Nanobody design against a Sphingomonas DUF3768 domain-containing protein

The target was a DUF3768 domain-containing protein from Sphingomonas: MTADTVSRTEPINTETVSRTARIAALSDRCRHGLDRNARHMITQNLRATLDQNGPVHGLLATSRLVKAIREYQFTADDGPERDFGAFDFDGHRVCFKVDCYEPSMEWGAEDPSDASATVRVMTIMLTSDY

The starting nanobody, numbered sequentially along its chain, was: QVKLQQSGGGLVQPGGSLRLSCAASESVIRHGKVGWYRQAPGNQRELVATILTAAVIDYADSVKGRFTISRDNAKNTVYLQMNNLEPGDTAVYYCNLVVLRGLGILESYWGQGTQVTVSS

Predicted complex (target, then binder):
Amino acid sequence: MTADTVSRTEPINTETVSRTARIAALSDRCRHGLDRNARHMITQNLRATLDQNGPVHGLLATSRLVKAIREYQFTADDGPERDFGAFDFDGHRVCFKVDCYEPSMEWGAEDPSDASATVRVMTIMLTSDY
Amino acid sequence: QVKLQQSGGGLVQPGGSLRLSCAASESVIRHGKVGWYRQAPGNQRELVATILTAAVIDYADSVKGRFTISRDNAKNTVYLQMNNLEPGDTAVYYCNLVVLRGLGILESYWGQGTQVTVSS
């Protein structure tokens, strides 16, 4: 038996890190608007907040909010899957959360790393909506 | 099904300290909003503190400067450190976890309650 057999042994951490990196990449695609199957939702309370100065102001505020979410800088507290973040926006505490579902949207996805078997939904809300 | 197991609490003299713990059965604490509530007999349950992230923490005015909420994601546990306790802090303390389910649905889970009694 030769060193070839030993050289093909994969470290136990490699599969977990690779899976987490795949999930993070899919979260990023969703957040960046690059996932054509994803859905973006805004809670009723946040929508009302964005629209409080009229529909034109609300449209512009929504565009700035989407940009802020795309530019969000993840911290160690946010975790490695890059599927949750919170920040100040226009004097409000807002957050976004990317959830992964089976295509029926009734149940959470069995394998979040498998883009072909999942639908991602990003929900944007006030932290007080929690 | 997420379950919240509380521990800590008990009898303490005024000026004393206690630390309450709330452990979740699943690794969801980092993604949920965790709160501590308290209810004295004959009163409505009132908010004490909430934590969503290290940067998003809120306290009731009556406990600011005395109580500290914190989270240990590795242990999937949230804590309430209560210092300089007063008789008015006597209540049953409940932890609460709010998580986002599919389709924008928020679900709320409650711990079993922990008695805190402050008396001389």

All structures and all shifts in binding described here were computed, and none was checked by experiment.

Round 1 tried L52G/V98L. In the nanobody's CDR2, L52 lay against target F84, T127 and Y130, while V98 in CDR3 also touched Y130. The variant was predicted to bind more weakly, and the starting design remained the baseline. No reliable pose emerged. Glycine probably left a hollow between the target's aromatic rings, though the larger residue at 98 may have contributed.

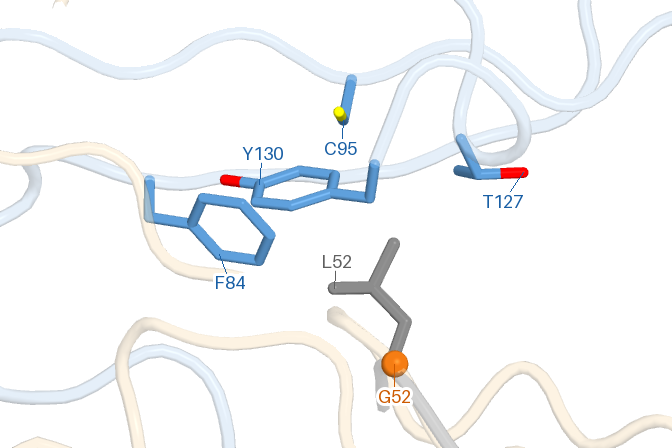
L52G overlaid on the baseline pose near target F84, T127 and Y130, with the old side chain gray, the new residue orange and target residues blue. Throughout, dashed lines are the polar contacts of just the one model drawn; the text goes by what most predictions agree on, which may be fewer bonds.

Round 2 made V56P/L100W. Binder V56 in CDR2 rested on target T127, and L100 in CDR3 on the strand residues K97, T123 and M125. Predicted affinity fell, and the pair was dropped. The complex could not be modelled with confidence; proline may have distorted CDR2, or tryptophan may have fitted the strands poorly.

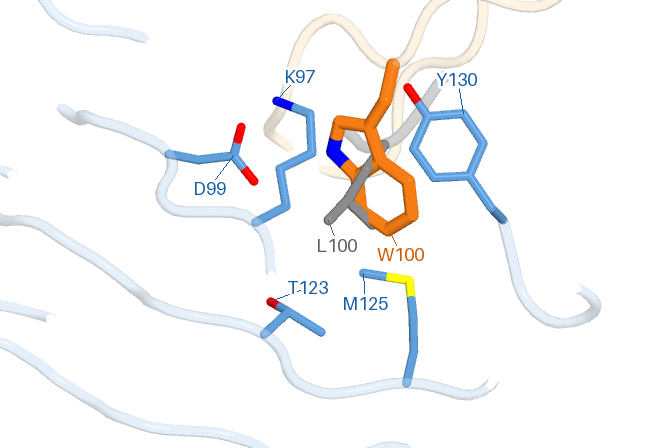
L100W beside target K97, T123, M125 and Y130.

Round 3 tested V56F/L106W, replacing the valine on target T127 and a CDR3 leucine on target Y130. This design was predicted to bind more tightly and became the baseline. F56 reached target A86, F87 and R93, and W106 covered D129 as well as Y130. Binder G102 also gained a backbone hydrogen bond to target D99, and L103 met target V121. The broad rings probably buried surface that the smaller side chains could not reach, though their separate contributions were unknown.

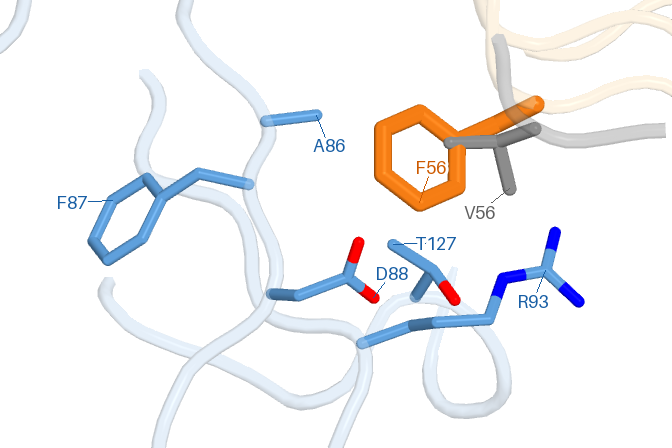
V56F with target A86, F87, R93 and T127.

Round 4 moved to CDR1 with R30N/G32D. Binder R30 sat against target D78 and G79, and G32 only grazed Y130. Predicted affinity was essentially unchanged, so the baseline stood. D32 hydrogen-bonded to target Y130, but N30 made only faint contact, and framework R71 lost its salt bridge to target D77. Gains and losses may have cancelled.

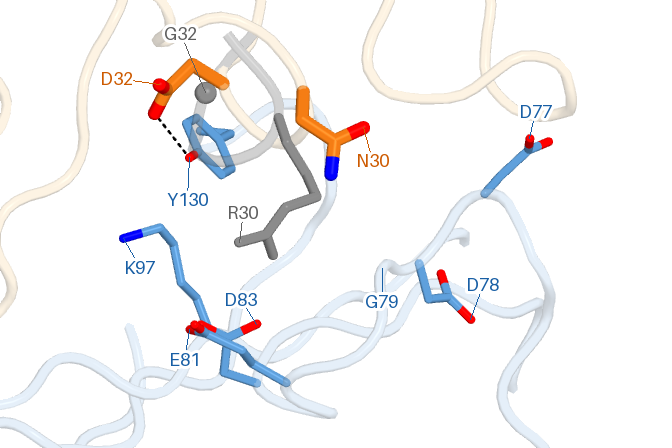
R30N/G32D near target D77, D78, G79 and Y130.

Round 5 introduced F56W/L100R. Binder F56 lay over target A86, F87 and R93. L100 contacted target K97, T123, M125 and Y130, and its backbone hydrogen-bonded to K97 and Y130. The variant was much less likely to bind, by the model, and was discarded. It had no dependable pose. Arginine would have brought positive charge next to target K97, and tryptophan may have been too large at 56.

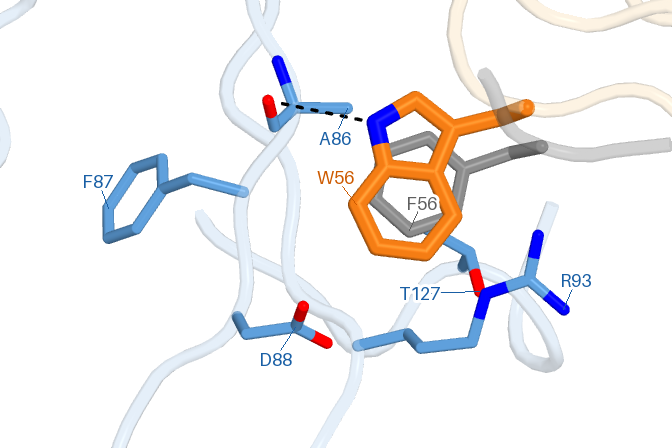
F56W beside target A86, F87 and R93.

Round 6 combined L52G/F56R, altering the leucine on target F84, T127 and Y130 and the ring on A86, F87 and R93. Predicted affinity dropped sharply, and neither change was kept. The model could not settle on a placement. CDR2 had given up much of its hydrophobic surface, and arginine at 56 might also have been repelled by target R93.

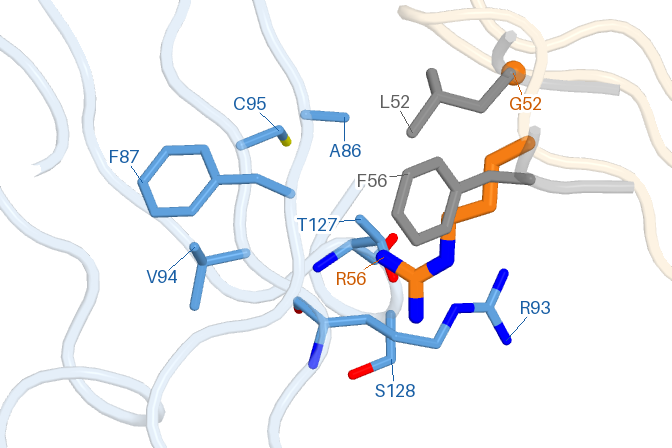
L52G/F56R overlaid on the baseline pose near target A86, F87, R93 and T127.

Round 7 tried A54H/F56Q in CDR2. The backbone of binder A54 hydrogen-bonded to target D77, and F56 covered A86, F87 and R93. The pair was expected to reduce affinity and was set aside. H54 touched and hydrogen-bonded to D77, but Q56 retained only R93. Salt bridges from binder D58 to target R93 and from binder R71 to target D77 disappeared. Glutamine was probably a poor substitute for a flat, nonpolar ring.

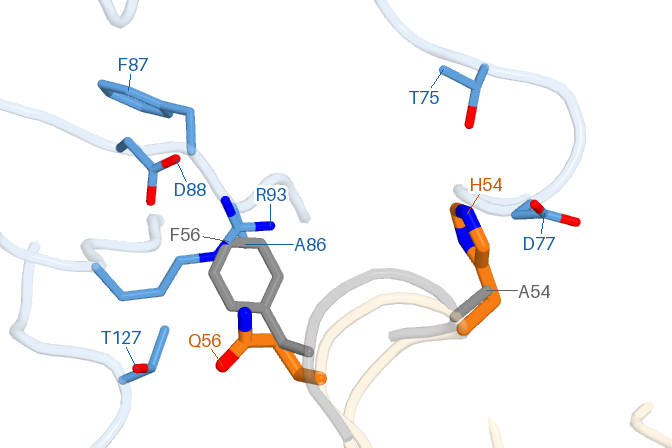
A54H/F56Q with target D77, A86, F87 and R93.

Round 8 changed the CDR3 tip with G102D/L103V. Binder G102 made backbone hydrogen bonds to target D99 and Y101, and L103 nestled against Y101, M105 and V121. The variant was predicted to bind more weakly and went no further. D102 touched Y101 without those hydrogen bonds, and V103 exchanged M105 for M41. Aspartate may have been unwelcome near target D99, or the turn may have needed glycine's flexibility.

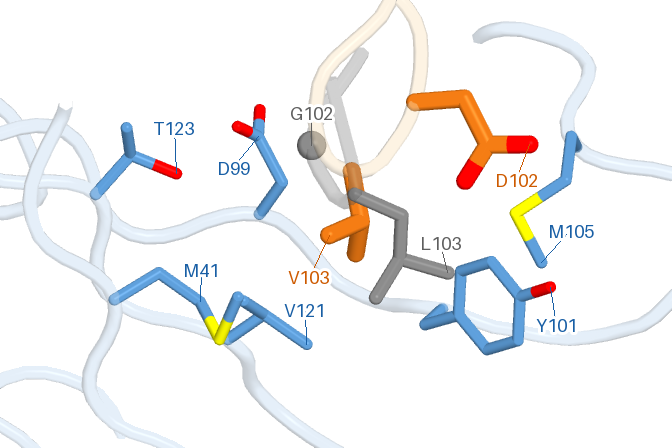
G102D/L103V among target M41, D99, Y101, M105 and V121.

Round 9 tested T53F/R101T. Binder T53 in CDR2 touched target F84, and the backbone of R101 in CDR3 hydrogen-bonded to target Y101. By the model, binding became less likely, and the baseline was retained. F53 reached target F84, C95 and Y130, but the pose shifted: binder L52 left F84, F56 left F87, and A54 lost its bond to D77. T101 only brushed Y101. The new ring seemed to displace its neighbours from useful contacts.

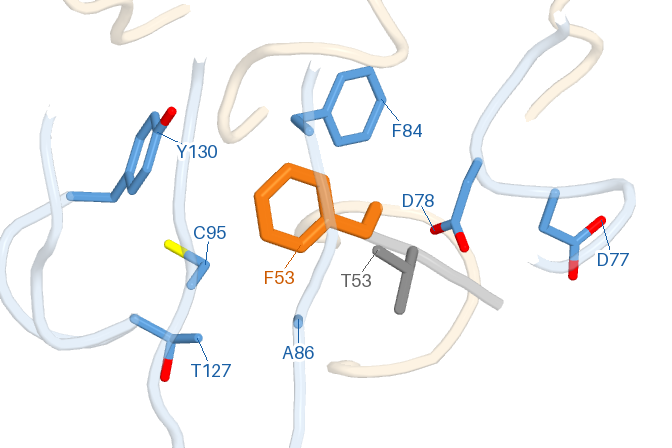
T53F near target F84, C95 and Y130.

Round 10 made G32S/R101K, at the glycine grazing target Y130 and the arginine whose backbone bonded to target Y101. The design was predicted to bind much more tightly, and both changes entered the baseline. The contacts did not explain the gain. S32 still only skimmed Y130, K101 kept the same backbone bond, and binder W106 actually lost contact with target D129.

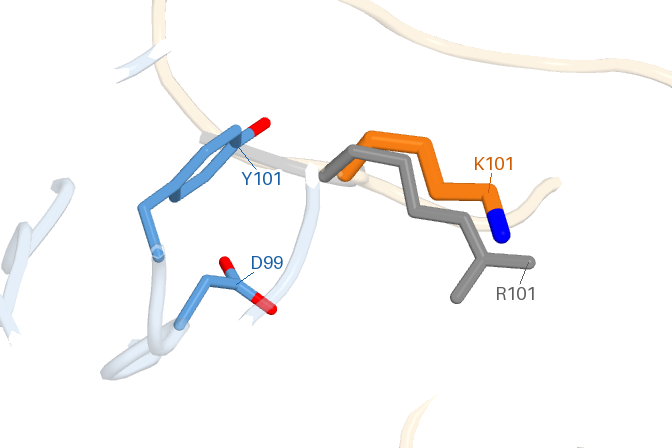
R101K beside target D99 and Y101.

Round 11 introduced A54R/G102T. Binder A54 had its backbone bond to target D77, while G102 now made only light contact with target D99, Y101 and T123. The changes were expected to reduce affinity greatly and were rejected. R54 lay against D77 without forming a salt bridge, and T102 leaned on Y101. Binder L100 lost its backbone bonds to target K97 and Y130, and R30 its bond to D77. A branched residue at the tip may have disturbed CDR3, though the arginine could also have been responsible.

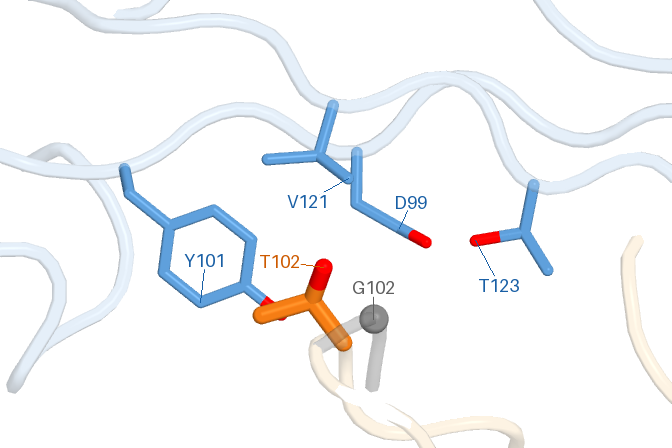
G102T near target D99, Y101 and T123.

Round 12 tried S32D/L103F. Binder S32 skimmed target Y130, and L103 contacted Y101, M105 and V121. Predicted affinity fell, leaving the baseline unchanged. D32 hydrogen-bonded to Y130, and F103 added target M41 to the leucine's partners. However, binder L100 again lost its backbone bonds, and R30 its bond to target D77. The local gains apparently came at the expense of the fit elsewhere.

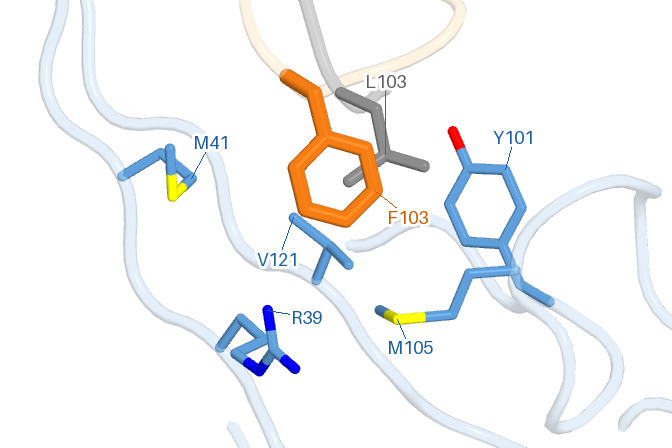
L103F among target M41, Y101, M105 and V121.

Round 13 tested L100Y/G102P. Binder L100 lay across target K97, T123, M125 and Y130, backbone-bonded to K97 and Y130, and G102 lightly touched D99, Y101 and T123. The variant was predicted to bind more weakly and was not adopted. Y100 hydrogen-bonded to T123 but lacked the leucine's backbone bonds and its contact with K97. P102 pressed against D99 and Y101, while binder K101 lost its bond to target Y101 and K33 its bond to Y130. Proline, which is rigid and has no amide hydrogen, may have reshaped the loop.

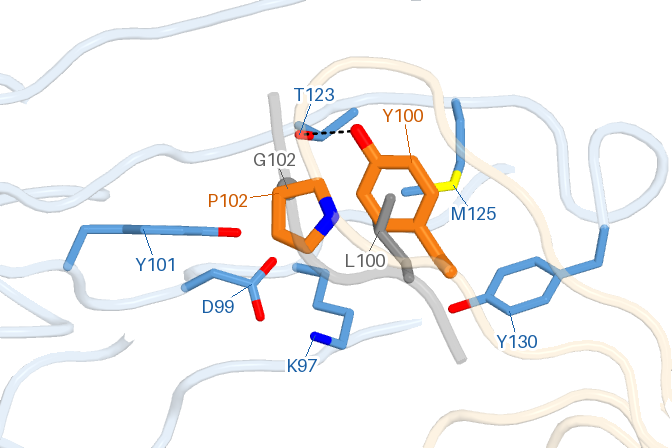
L100Y/G102P with target K97, D99, Y101, T123 and Y130.

Round 14 made S32P/L52P, replacing the serine near target Y130 and the leucine on F84, T127 and Y130. The model rated binding far less likely, and the baseline stayed. There was no credible pose to inspect. Either proline could have bent its loop, and the one at 52 also removed the leucine's reach.

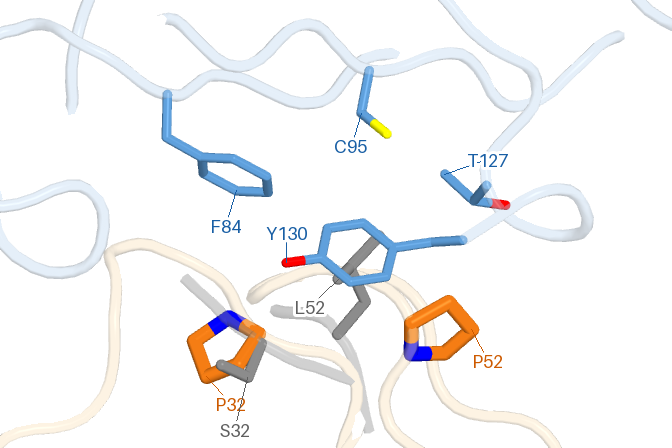
S32P/L52P overlaid on the baseline pose near target F84, T127 and Y130.

Round 15 combined I57K/L100Y. Binder I57 in CDR2 made only glancing contact with target R93, and L100 occupied its site on K97, T123, M125 and Y130. The pair was expected to enhance affinity and became the new baseline. K57 remained peripheral. Y100 preserved the leucine's contacts and backbone bonds and added a hydrogen bond to T123, while binder W106 gained target M125 and a bond to the D129 backbone. Tyrosine seemed to suit this partly polar surface, which pointed to proline as the liability in round 13, although a contribution from K57 could not be excluded.

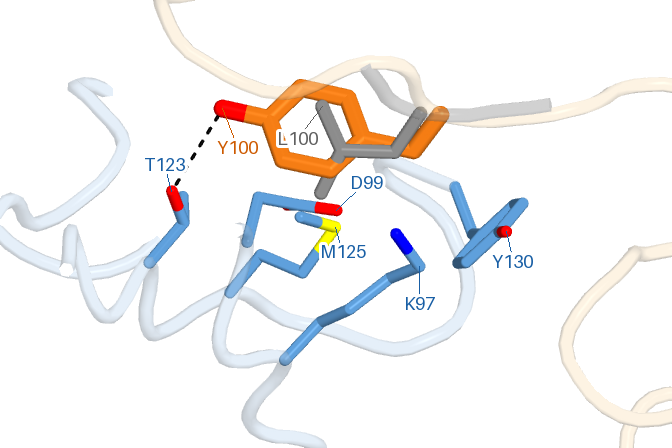
L100Y beside target K97, T123, M125 and Y130.

Round 16 introduced S32R/Y100W. Binder S32 lay at the edge of target Y130, and Y100 spanned K97, T123, M125 and Y130, hydrogen-bonding to all but M125. Predicted affinity fell steeply, and both changes were discarded. R32 put positive charge close to target K97. W100 lost contact with K97 along with the tyrosine's hydrogen bonds, and binder W106 came away from target M125. Repulsion and an oversized ring were both plausible causes.

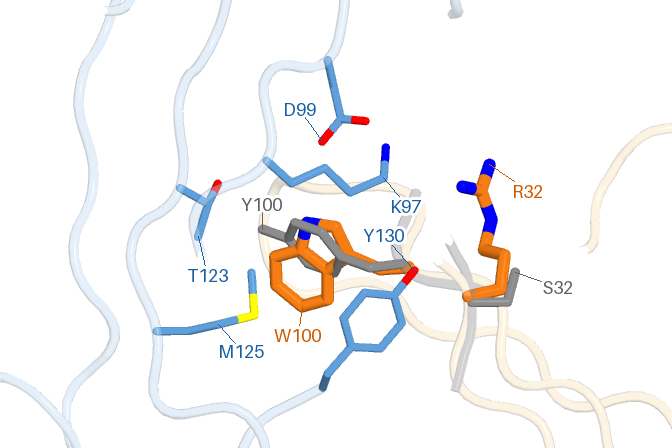
S32R/Y100W near target K97, T123, M125 and Y130.

Round 17 tried L52S/D58N in CDR2. Binder L52 contacted target F84, C95, T127 and Y130, and D58 formed a salt bridge with target R93. The variant was predicted to bind far more weakly and was dropped. No trustworthy complex was obtained. Serine was probably too small and polar for the leucine's site, and neutral asparagine could not supply the salt bridge.

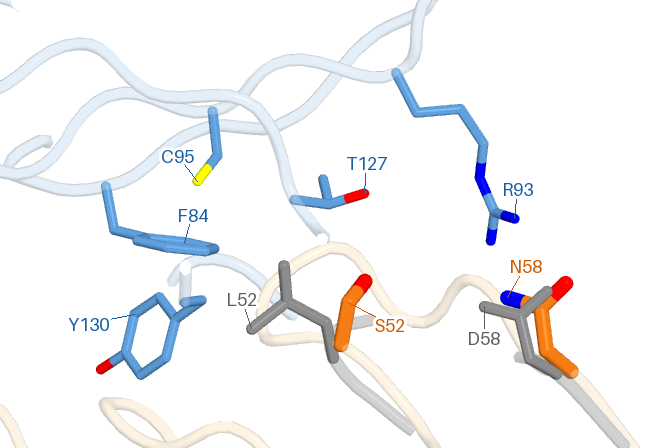
L52S/D58N overlaid on the baseline pose near target F84, R93, C95, T127 and Y130.

Round 18 tested F56L/G102D. Binder F56 covered target A86, F87, D88 and R93, and G102 sat loosely by target D99 and Y101. The design was much less likely to bind, by the model, so the baseline held. Its pose was too uncertain to interpret. Leucine may have covered too little of the ring's site, and aspartate at 102 may have been repelled by D99.

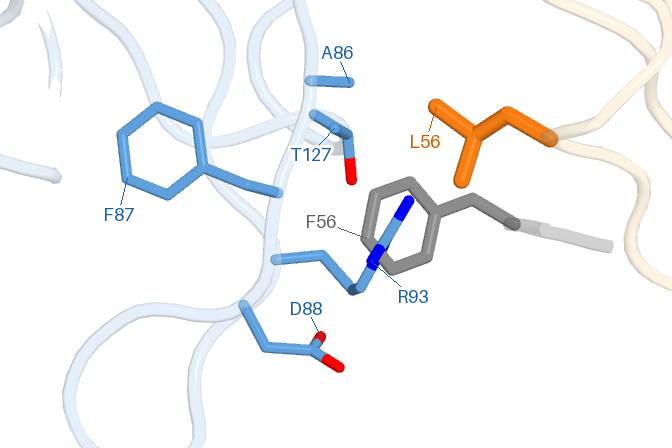
F56L beside target A86, F87, D88 and R93.

The best design was the one from round 15, carrying G32S/V56F/I57K/L100Y/R101K/L106W. It had a confidently modelled interface and was predicted to bind much more tightly than the starting nanobody.

Its sequence was: QVKLQQSGGGLVQPGGSLRLSCAASESVIRHSKVGWYRQAPGNQRELVATILTAAFKDYADSVKGRFTISRDNAKNTVYLQMNNLEPGDTAVYYCNLVVYKGLGIWESYWGQGTQVTVSS

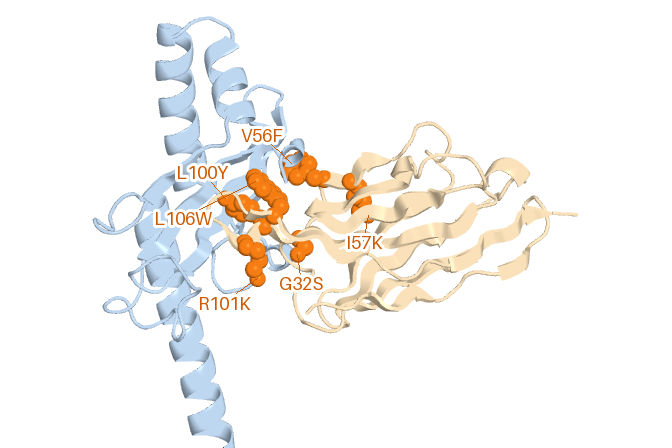
The final complex, with the target pale blue, the binder pale orange and side chains that differ from the start as orange spheres.

Overall, the predictions favored enclosing the target's terminal Y130 with hydrophobic and aromatic binder residues, namely L52, V98, Y100 and W106, with K33 hydrogen-bonding to the target backbone there. They favored leucine at 52 against target F84, phenylalanine at 56 over target A86, F87 and R93, and tyrosine at 100, where it could both cover the strands and bond to target T123. At the CDR3 tip, the preferred arrangement was K101 backbone-bonded to target Y101, glycine at 102, and leucine at 103 against target Y101, M105 and V121. Around the edge, binder D58 paired with target R93, and binder R30, R71 and N73 engaged target D77. Serine at 32 and lysine at 57 were part of the favored design, but had no clear role in its contacts.

The predictions disfavored variants with small residues or proline at 52, replacements for F56 or G102, tryptophan at 100, or arginine near target K97. Because every change was tested with a partner, these preferences remained inferences. New local contacts generally failed to raise predicted affinity when they came with the loss of CDR3's backbone hydrogen bonds or the salt bridges at the edge.